Fitting a nanobody to ribosomal protein bS6

The surface this nanobody covers is a stretch of beta sheet and its adjoining loops on the small ribosomal subunit protein bS6 of Dehalococcoides mccartyi. It offers aromatic and aliphatic side chains, backbone groups open to hydrogen bonding, and charged residues, most of them acidic.

Target sequence: MAASELLKSRVENLRDYELVVILTTDTPKEKVEAILEGISKTIAEKEGSFTEVNHWGKRKLAYLIGRYVEGYYVFIKMKAKPSSIRKISTDLRISEQVIRHMAINMDEE

Starting nanobody: QLQLVESGGGLVQAGGSMRLSCAASRNSFLPAMGWHRQAPGKQRELVAKIATLRIRYADSVKGRFTISRDNTKNTVYLQMNSLKVEDTAVYYCAALDFFEEPWYWGQGTQVTVSS

The two are predicted to dock like this:
Amino acid sequence: MAASELLKSRVENLRDYELVVILTTDTPKEKVEAILEGISKTIAEKEGSFTEVNHWGKRKLAYLIGRYVEGYYVFIKMKAKPSSIRKISTDLRISEQVIRHMAINMDEE
Amino acid sequence: QLQLVESGGGLVQAGGSMRLSCAASRNSFLPAMGWHRQAPGKQRELVAKIATLRIRYADSVKGRFTISRDNTKNTVYLQMNSLKVEDTAVYYCAALDFFEEPWYWGQGTQVTVSS
């Protein structure tokens, strides 16, 4: 039994995602772009890509988080494999500049 | 706690149109909103969902239904055209809340399509 044949049977498909990332309002522009570049590179390792990035900018949070009453909202339309999304989520969860993030799988019901 | 209020349901003749609305009780950002439906004896199914940049429809409603939202009011709409008897169901508004975990559901509004 060849391990390569078992791996082929577990092909992971690209899915349509929207990722929303809320950054701290004192995050410099250069750092915002670096975070987005990191996400892009992560999904590109497994054939993913951004299709659109929309910067909403500063918006009020639902509740005070730390010292922040506002956050910087970025929306990213992407195709990515679920495994890439899990890695992105891990990376974003530990980032000091990220207040919240959420990946919405548009192919799921 | 987030509350969702549907309106606009009722009785309509086959081939007709109807517009559903759903308002959220808060102005806070909601990453996604949508509509599901449940006919008697069937499981609840997705009709349409809308995020900020993306929309998805169930295959059974593509071309007939249009989902839209007004982010300034956290209100989602479902325009239903060319209605069929099989569209008869209770329609539920749903929203995904960033700050209070999982999907929230409205109480539902009945849509009845008569032949």

All structures and binding outcomes here are computational estimates, and none has been measured. Residues are numbered sequentially along each chain, not by an antibody scheme. Every replacement is made in the nanobody, and each mutant is compared with the template, the best design so far.

Problem. Binder A32, in CDR1, only grazes target I104. Binder R54, in CDR2, forms a salt bridge with target D16 and hydrogen bonds to the nearby backbone, but lies close to the target's positive K77. What does A32L+R54Y do?

Solution. Predicted affinity increases, and this mutant becomes the template. The leucine rests against target I104 and M106, while the tyrosine lies along target D16, Y17, E18, K77 and M106 and bonds to the M78 backbone. Added hydrophobic contact and relief of charge repulsion are both plausible causes.

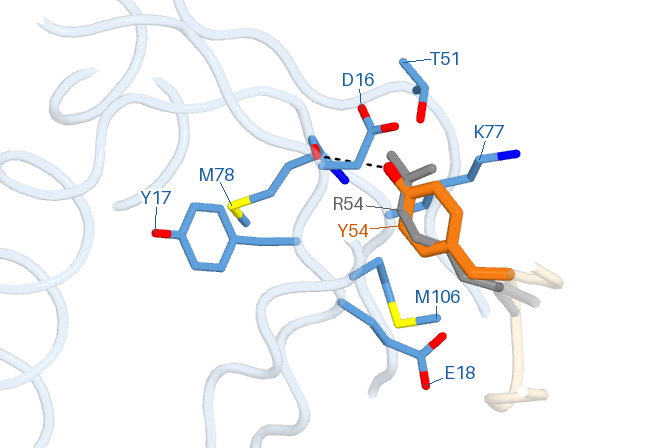
R54Y near target D16, E18, K77 and M78, with the old side chain gray, the new one orange and target residues blue. Each close-up shows one of several predicted models, with close polar atoms joined by dashes; some don't hold up in repeat predictions, and the text doesn't count them.

Problem. Binder P31, in CDR1, leans on target I104. How does P31A fare?

Solution. Predicted binding is about the same, and the template stays. Alanine only brushes target M102 and I104, which suggests that the proline's contact contributes little.

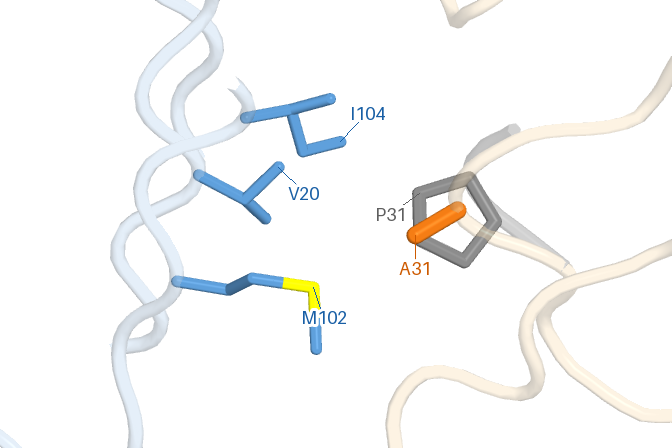
P31A beside target V20, M102 and I104.

Problem. Binder Y54 bonds to the backbone of target M78, and binder R56, also in CDR2, forms salt bridges with target D16 and D107. What follows from Y54H+R56Y?

Solution. The pair is predicted to be harmless, but is not adopted. Histidine contacts target D16, K77 and M106, and its backbone bonds to target E18. The new tyrosine scarcely reaches target M106, so the lost salt bridges seem either dispensable or compensated.

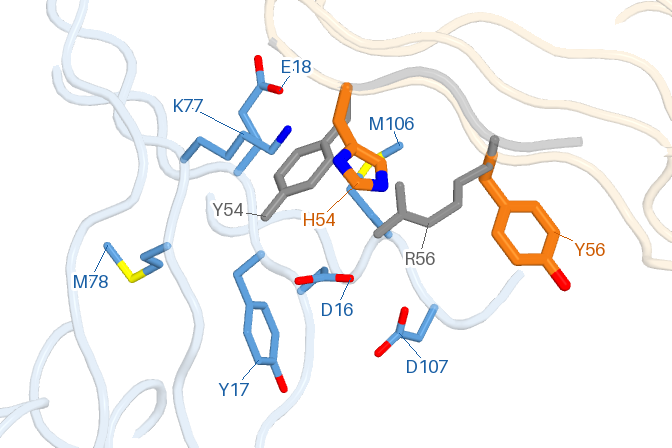
Y54H+R56Y among target D16, E18, K77, M106 and D107.

Problem. With binder P31 against target I104 and binder Y54 bonded to the target's M78 backbone, what should we expect of P31M+Y54F?

Solution. Predicted binding is far weaker. Methionine finds no lasting partner, phenylalanine keeps the tyrosine's packing without its hydrogen bond, and binder F29 loses target V20 and Y73. A disturbed CDR1 or a ring with no hydroxyl in polar surroundings could be responsible.

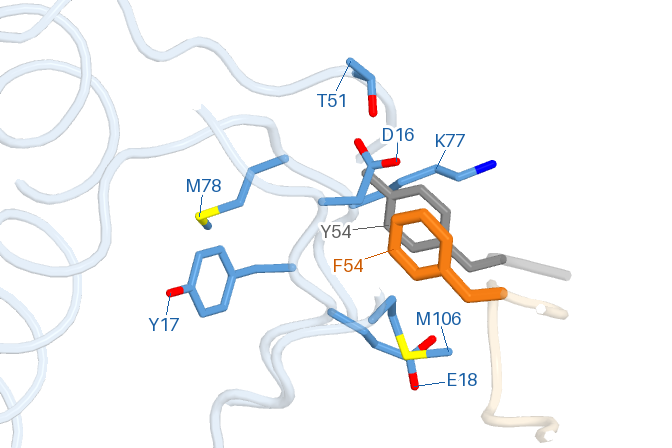
Y54F with target D16, E18, K77 and M78.

Problem. The ring of binder Y54 spans target D16, Y17, E18, K77 and M106. What happens with Y54S alone?

Solution. This mutant is expected to be a stronger binder and becomes the template. Serine hydrogen bonds to target E18 through both backbone and side chain, and binder K49 gains a bond to the backbone of target N105. A small residue may let CDR2 settle better against the sheet.

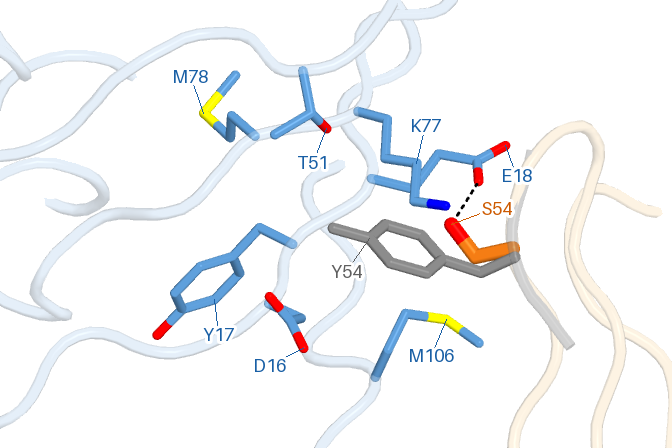
Y54S near target D16, E18, K77 and M106.

Problem. Binder R56 pairs with target D16 and D107, while binder F99, in CDR3, nestles among target I22, L61, A62, Y63, I65 and R100. Where does R56S+F99L lead?

Solution. Predicted affinity hardly moves, and the template is kept. Serine bonds to the backbone of target M106, and leucine just skims target R100. The contacts do not explain why losing so much packing costs so little.

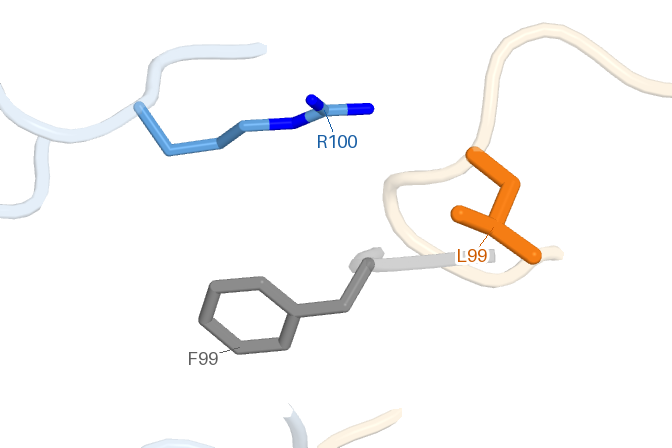
F99L near target R100, with the old binder laid onto the new pose.

Problem. Binder S54 bonds to target E18, and binder F99 sits against the target loop around Y63. What is the effect of S54R+F99M?

Solution. By the model, this mutant is less likely to bind. Arginine bonds to the backbone of target Y17 and M78 but puts positive charge back beside target K77, while methionine makes only faint contact with target Y63. Repulsion is a reasonable suspect, though lost packing may contribute.

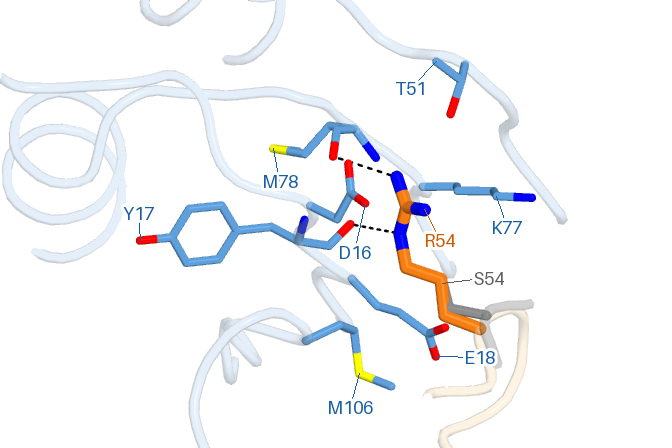
S54R beside target Y17, E18, K77 and M78.

Problem. In CDR2, binder A51 and R56 both touch target M106, and the arginine also pairs with target D16 and D107. How does A51R+R56S turn out?

Solution. It is far less likely to bind, by the model, which cannot place it reliably on the target. Since R56S is tolerated alongside F99L, the likelier cause is an arginine too large for the alanine's space.

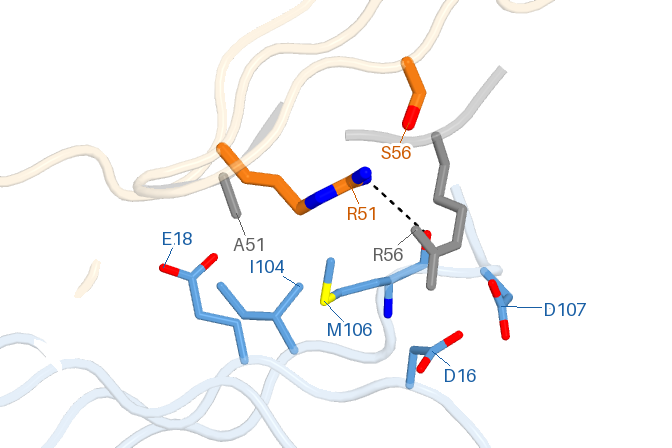
A51R+R56S with target D16, E18, I104, M106 and D107.

Problem. Binder D97, in CDR3, makes only glancing contact with target M102. Does D97E change the picture?

Solution. Predicted binding is essentially unchanged, so the template stands. Glutamate keeps the charge and lightly touches target Y63 and M102, as might be expected at the margin of an interface.

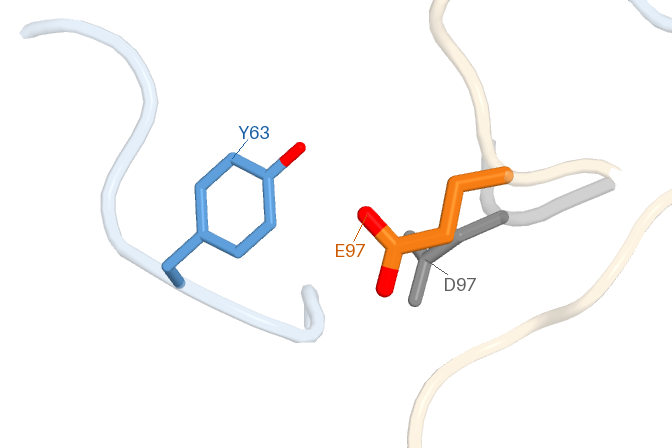
D97E near target Y63.

Problem. Binder P31 contacts target I104, and the hydroxyl of binder S54 bonds to target E18. What comes of P31A+S54A?

Solution. Predicted affinity holds about level, and the template remains. Binder A31 has little contact, while binder A54 keeps the backbone bond to target E18 and touches target K77 and M106. Small size may therefore matter more at position 54 than the hydroxyl does.

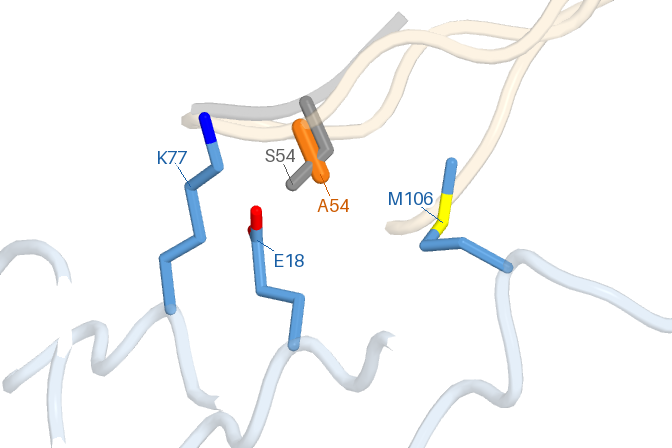
S54A among target E18, K77 and M106.

Problem. Binder P31 rests on target I104, and binder I55, in CDR2, hardly reaches target M106. What about P31S+I55L?

Solution. Together they are predicted to be harmless, and neither is carried forward. Serine grazes target M102 and I104, and leucine stays as peripheral as isoleucine. Neither side chain appears to bear much of the interface.

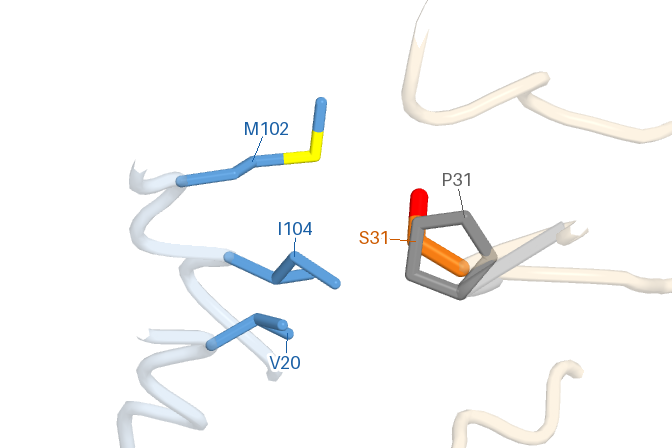
P31S beside target V20, M102 and I104.

Problem. Binder S54 bonds to target E18, and binder F98, in CDR3, covers target V20, I22, R100, H101 and M102. How does S54Y+F98M compare?

Solution. Predicted affinity decreases. Tyrosine regains its broad contacts, and methionine touches the same residues as phenylalanine. Undoing the favorable Y54S could account for the decline, so the methionine's own effect remains unknown.

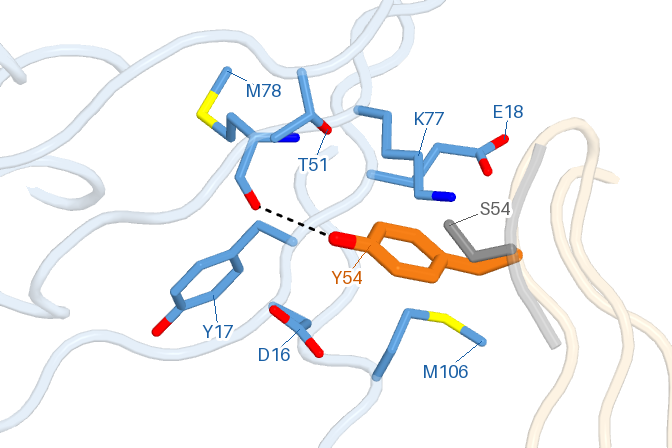
S54Y with target D16, E18, K77 and M78.

Problem. Binder K49, in CDR2, hydrogen bonds to the backbone of target N105, M106 and E108, and binder A51 touches target M106. What does K49Y+A51V bring?

Solution. The mutant is expected to be a much weaker binder. Valine contacts target E18, I104 and M106, but tyrosine has no stable hold on the target. Losing an amine well suited to backbone carbonyls probably hurts, although crowding at position 51 is also possible.

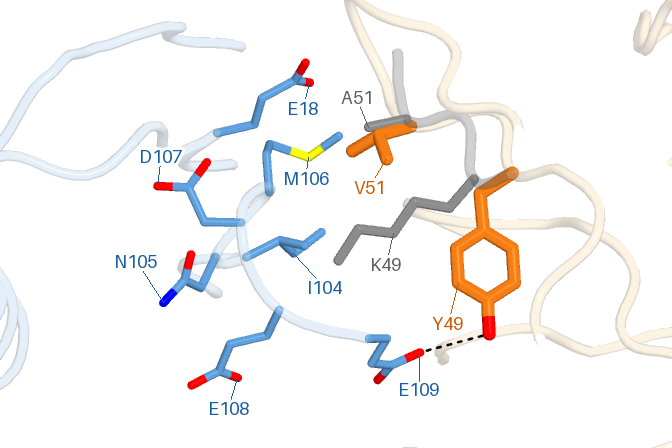
K49Y+A51V near target E18, I104, N105, M106 and E108.

Problem. Binder S54 bonds to target E18, whereas binder W103, in CDR3, has no consistent target contact. What results from S54A+W103Y?

Solution. The pair is predicted to be very harmful, and no trustworthy bound structure emerges. Because S54A is tolerated alongside P31A, suspicion falls on W103Y. The tryptophan may support CDR3 from within the nanobody, which target contacts cannot show.

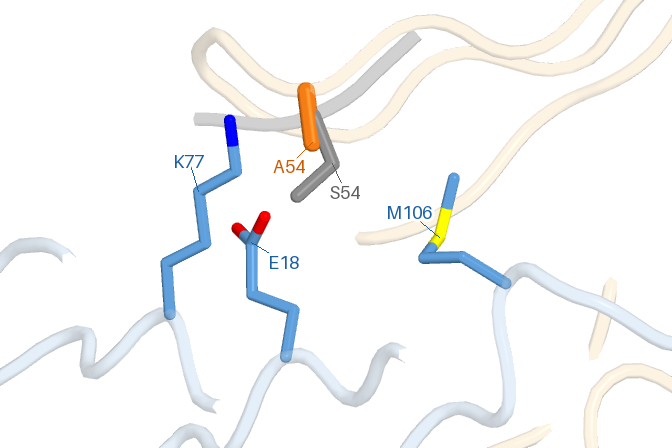
S54A near target E18, K77 and M106, with the mutant laid onto the template's pose.

Problem. Binder R56 forms salt bridges with target D16 and D107, and binder P102, in CDR3, has no regular partner on the target. How does R56K+P102R do?

Solution. Predicted binding is stronger, and this mutant becomes the template. Lysine preserves the salt bridges, and the new arginine makes no lasting target contact, so the contacts leave the gain unexplained. Altered CDR3 flexibility or added positive charge might help, but neither replacement is tested alone.

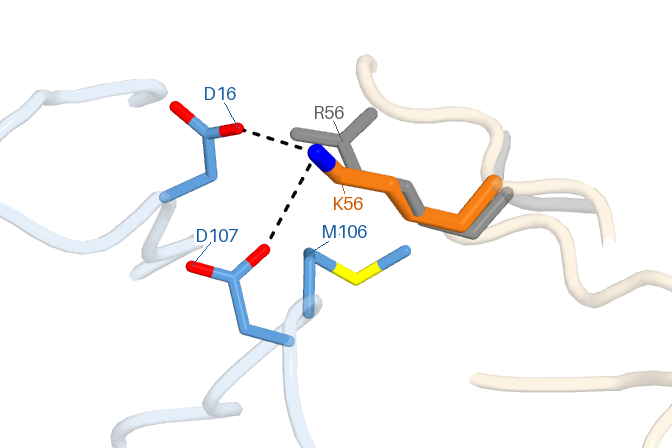
R56K beside target D16, M106 and D107.

Problem. Binder L53, in CDR2, lies among target E18, E52, N54, F75, I76 and K77. What does L53R do there?

Solution. Predicted affinity decreases. Arginine forms a salt bridge with target E52 but gives up packing against target E18, N54, F75 and I76. The charge pair apparently cannot repay the loss of that fit.

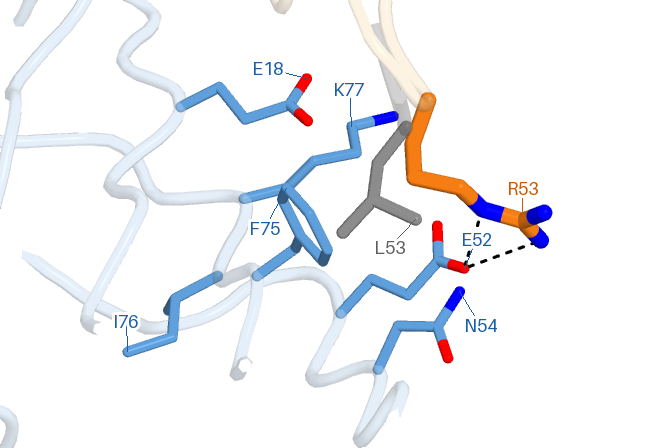
L53R among target E18, E52, N54, F75, I76 and K77.

Problem. Binder L53 rests against target F75 and its neighbors, with its backbone bonded to target E18. How does L53Y fare?

Solution. The replacement is predicted to be harmless, and the template stays. Tyrosine keeps the backbone bond and contact with target N54, F75 and K77, and adds a hydrogen bond to target W56. Its ring seems to preserve packing that arginine loses.

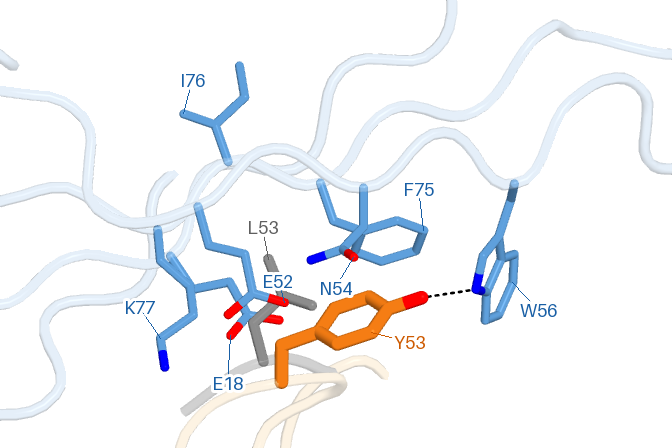
L53Y with target E18, N54, W56, F75 and K77.

The best design overall is the R56K+P102R mutant, which differs from the start by A32L+R54S+R56K+P102R. Its predicted binding is far stronger than the starting nanobody's, and its interface is modelled with confidence.

Final nanobody: QLQLVESGGGLVQAGGSMRLSCAASRNSFLPLMGWHRQAPGKQRELVAKIATLSIKYADSVKGRFTISRDNTKNTVYLQMNSLKVEDTAVYYCAALDFFEERWYWGQGTQVTVSS

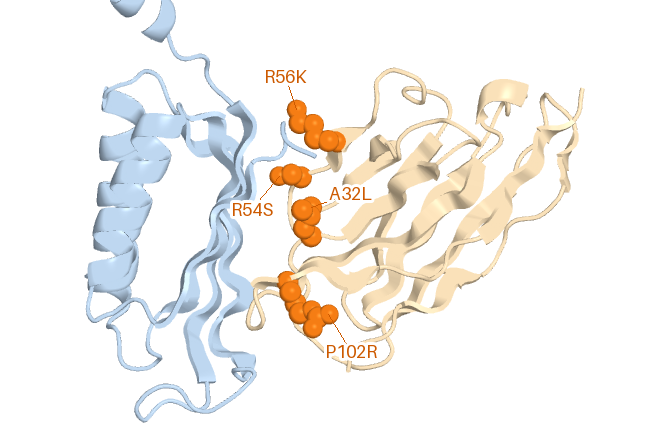
The whole final complex, with the target pale blue, the binder pale orange and side chains that differ from the start as orange spheres.

What, then, does this target want? The predictions favor hydrophobic cover across its sheet: binder F29 on target V20, W56, Y73 and F75, binder F98 on target V20, I22 and M102, and leucine or tyrosine at binder position 53 against target F75. Binder L32 extends that cover to target I104 and M106, though its benefit is not isolated. Binder F99 reaches the loop around target Y63 but appears replaceable in at least one combination.

In CDR2, the predictions favor lysine at 49 for the target backbone around M106, alanine at 51, and a small residue at 54, with the binder backbone from 52 to 54 bonding to target E18. Binder K56 and R102 are favored as a pair, although position 56 accepts several side chains, and position 31 accepts small ones. The predictions argue against arginine at binder position 53 and prefer serine to tyrosine at 54. On the less certain evidence of paired replacements, they also discourage arginine at 54, larger residues at 31 or 51, and removal of binder K49 or W103.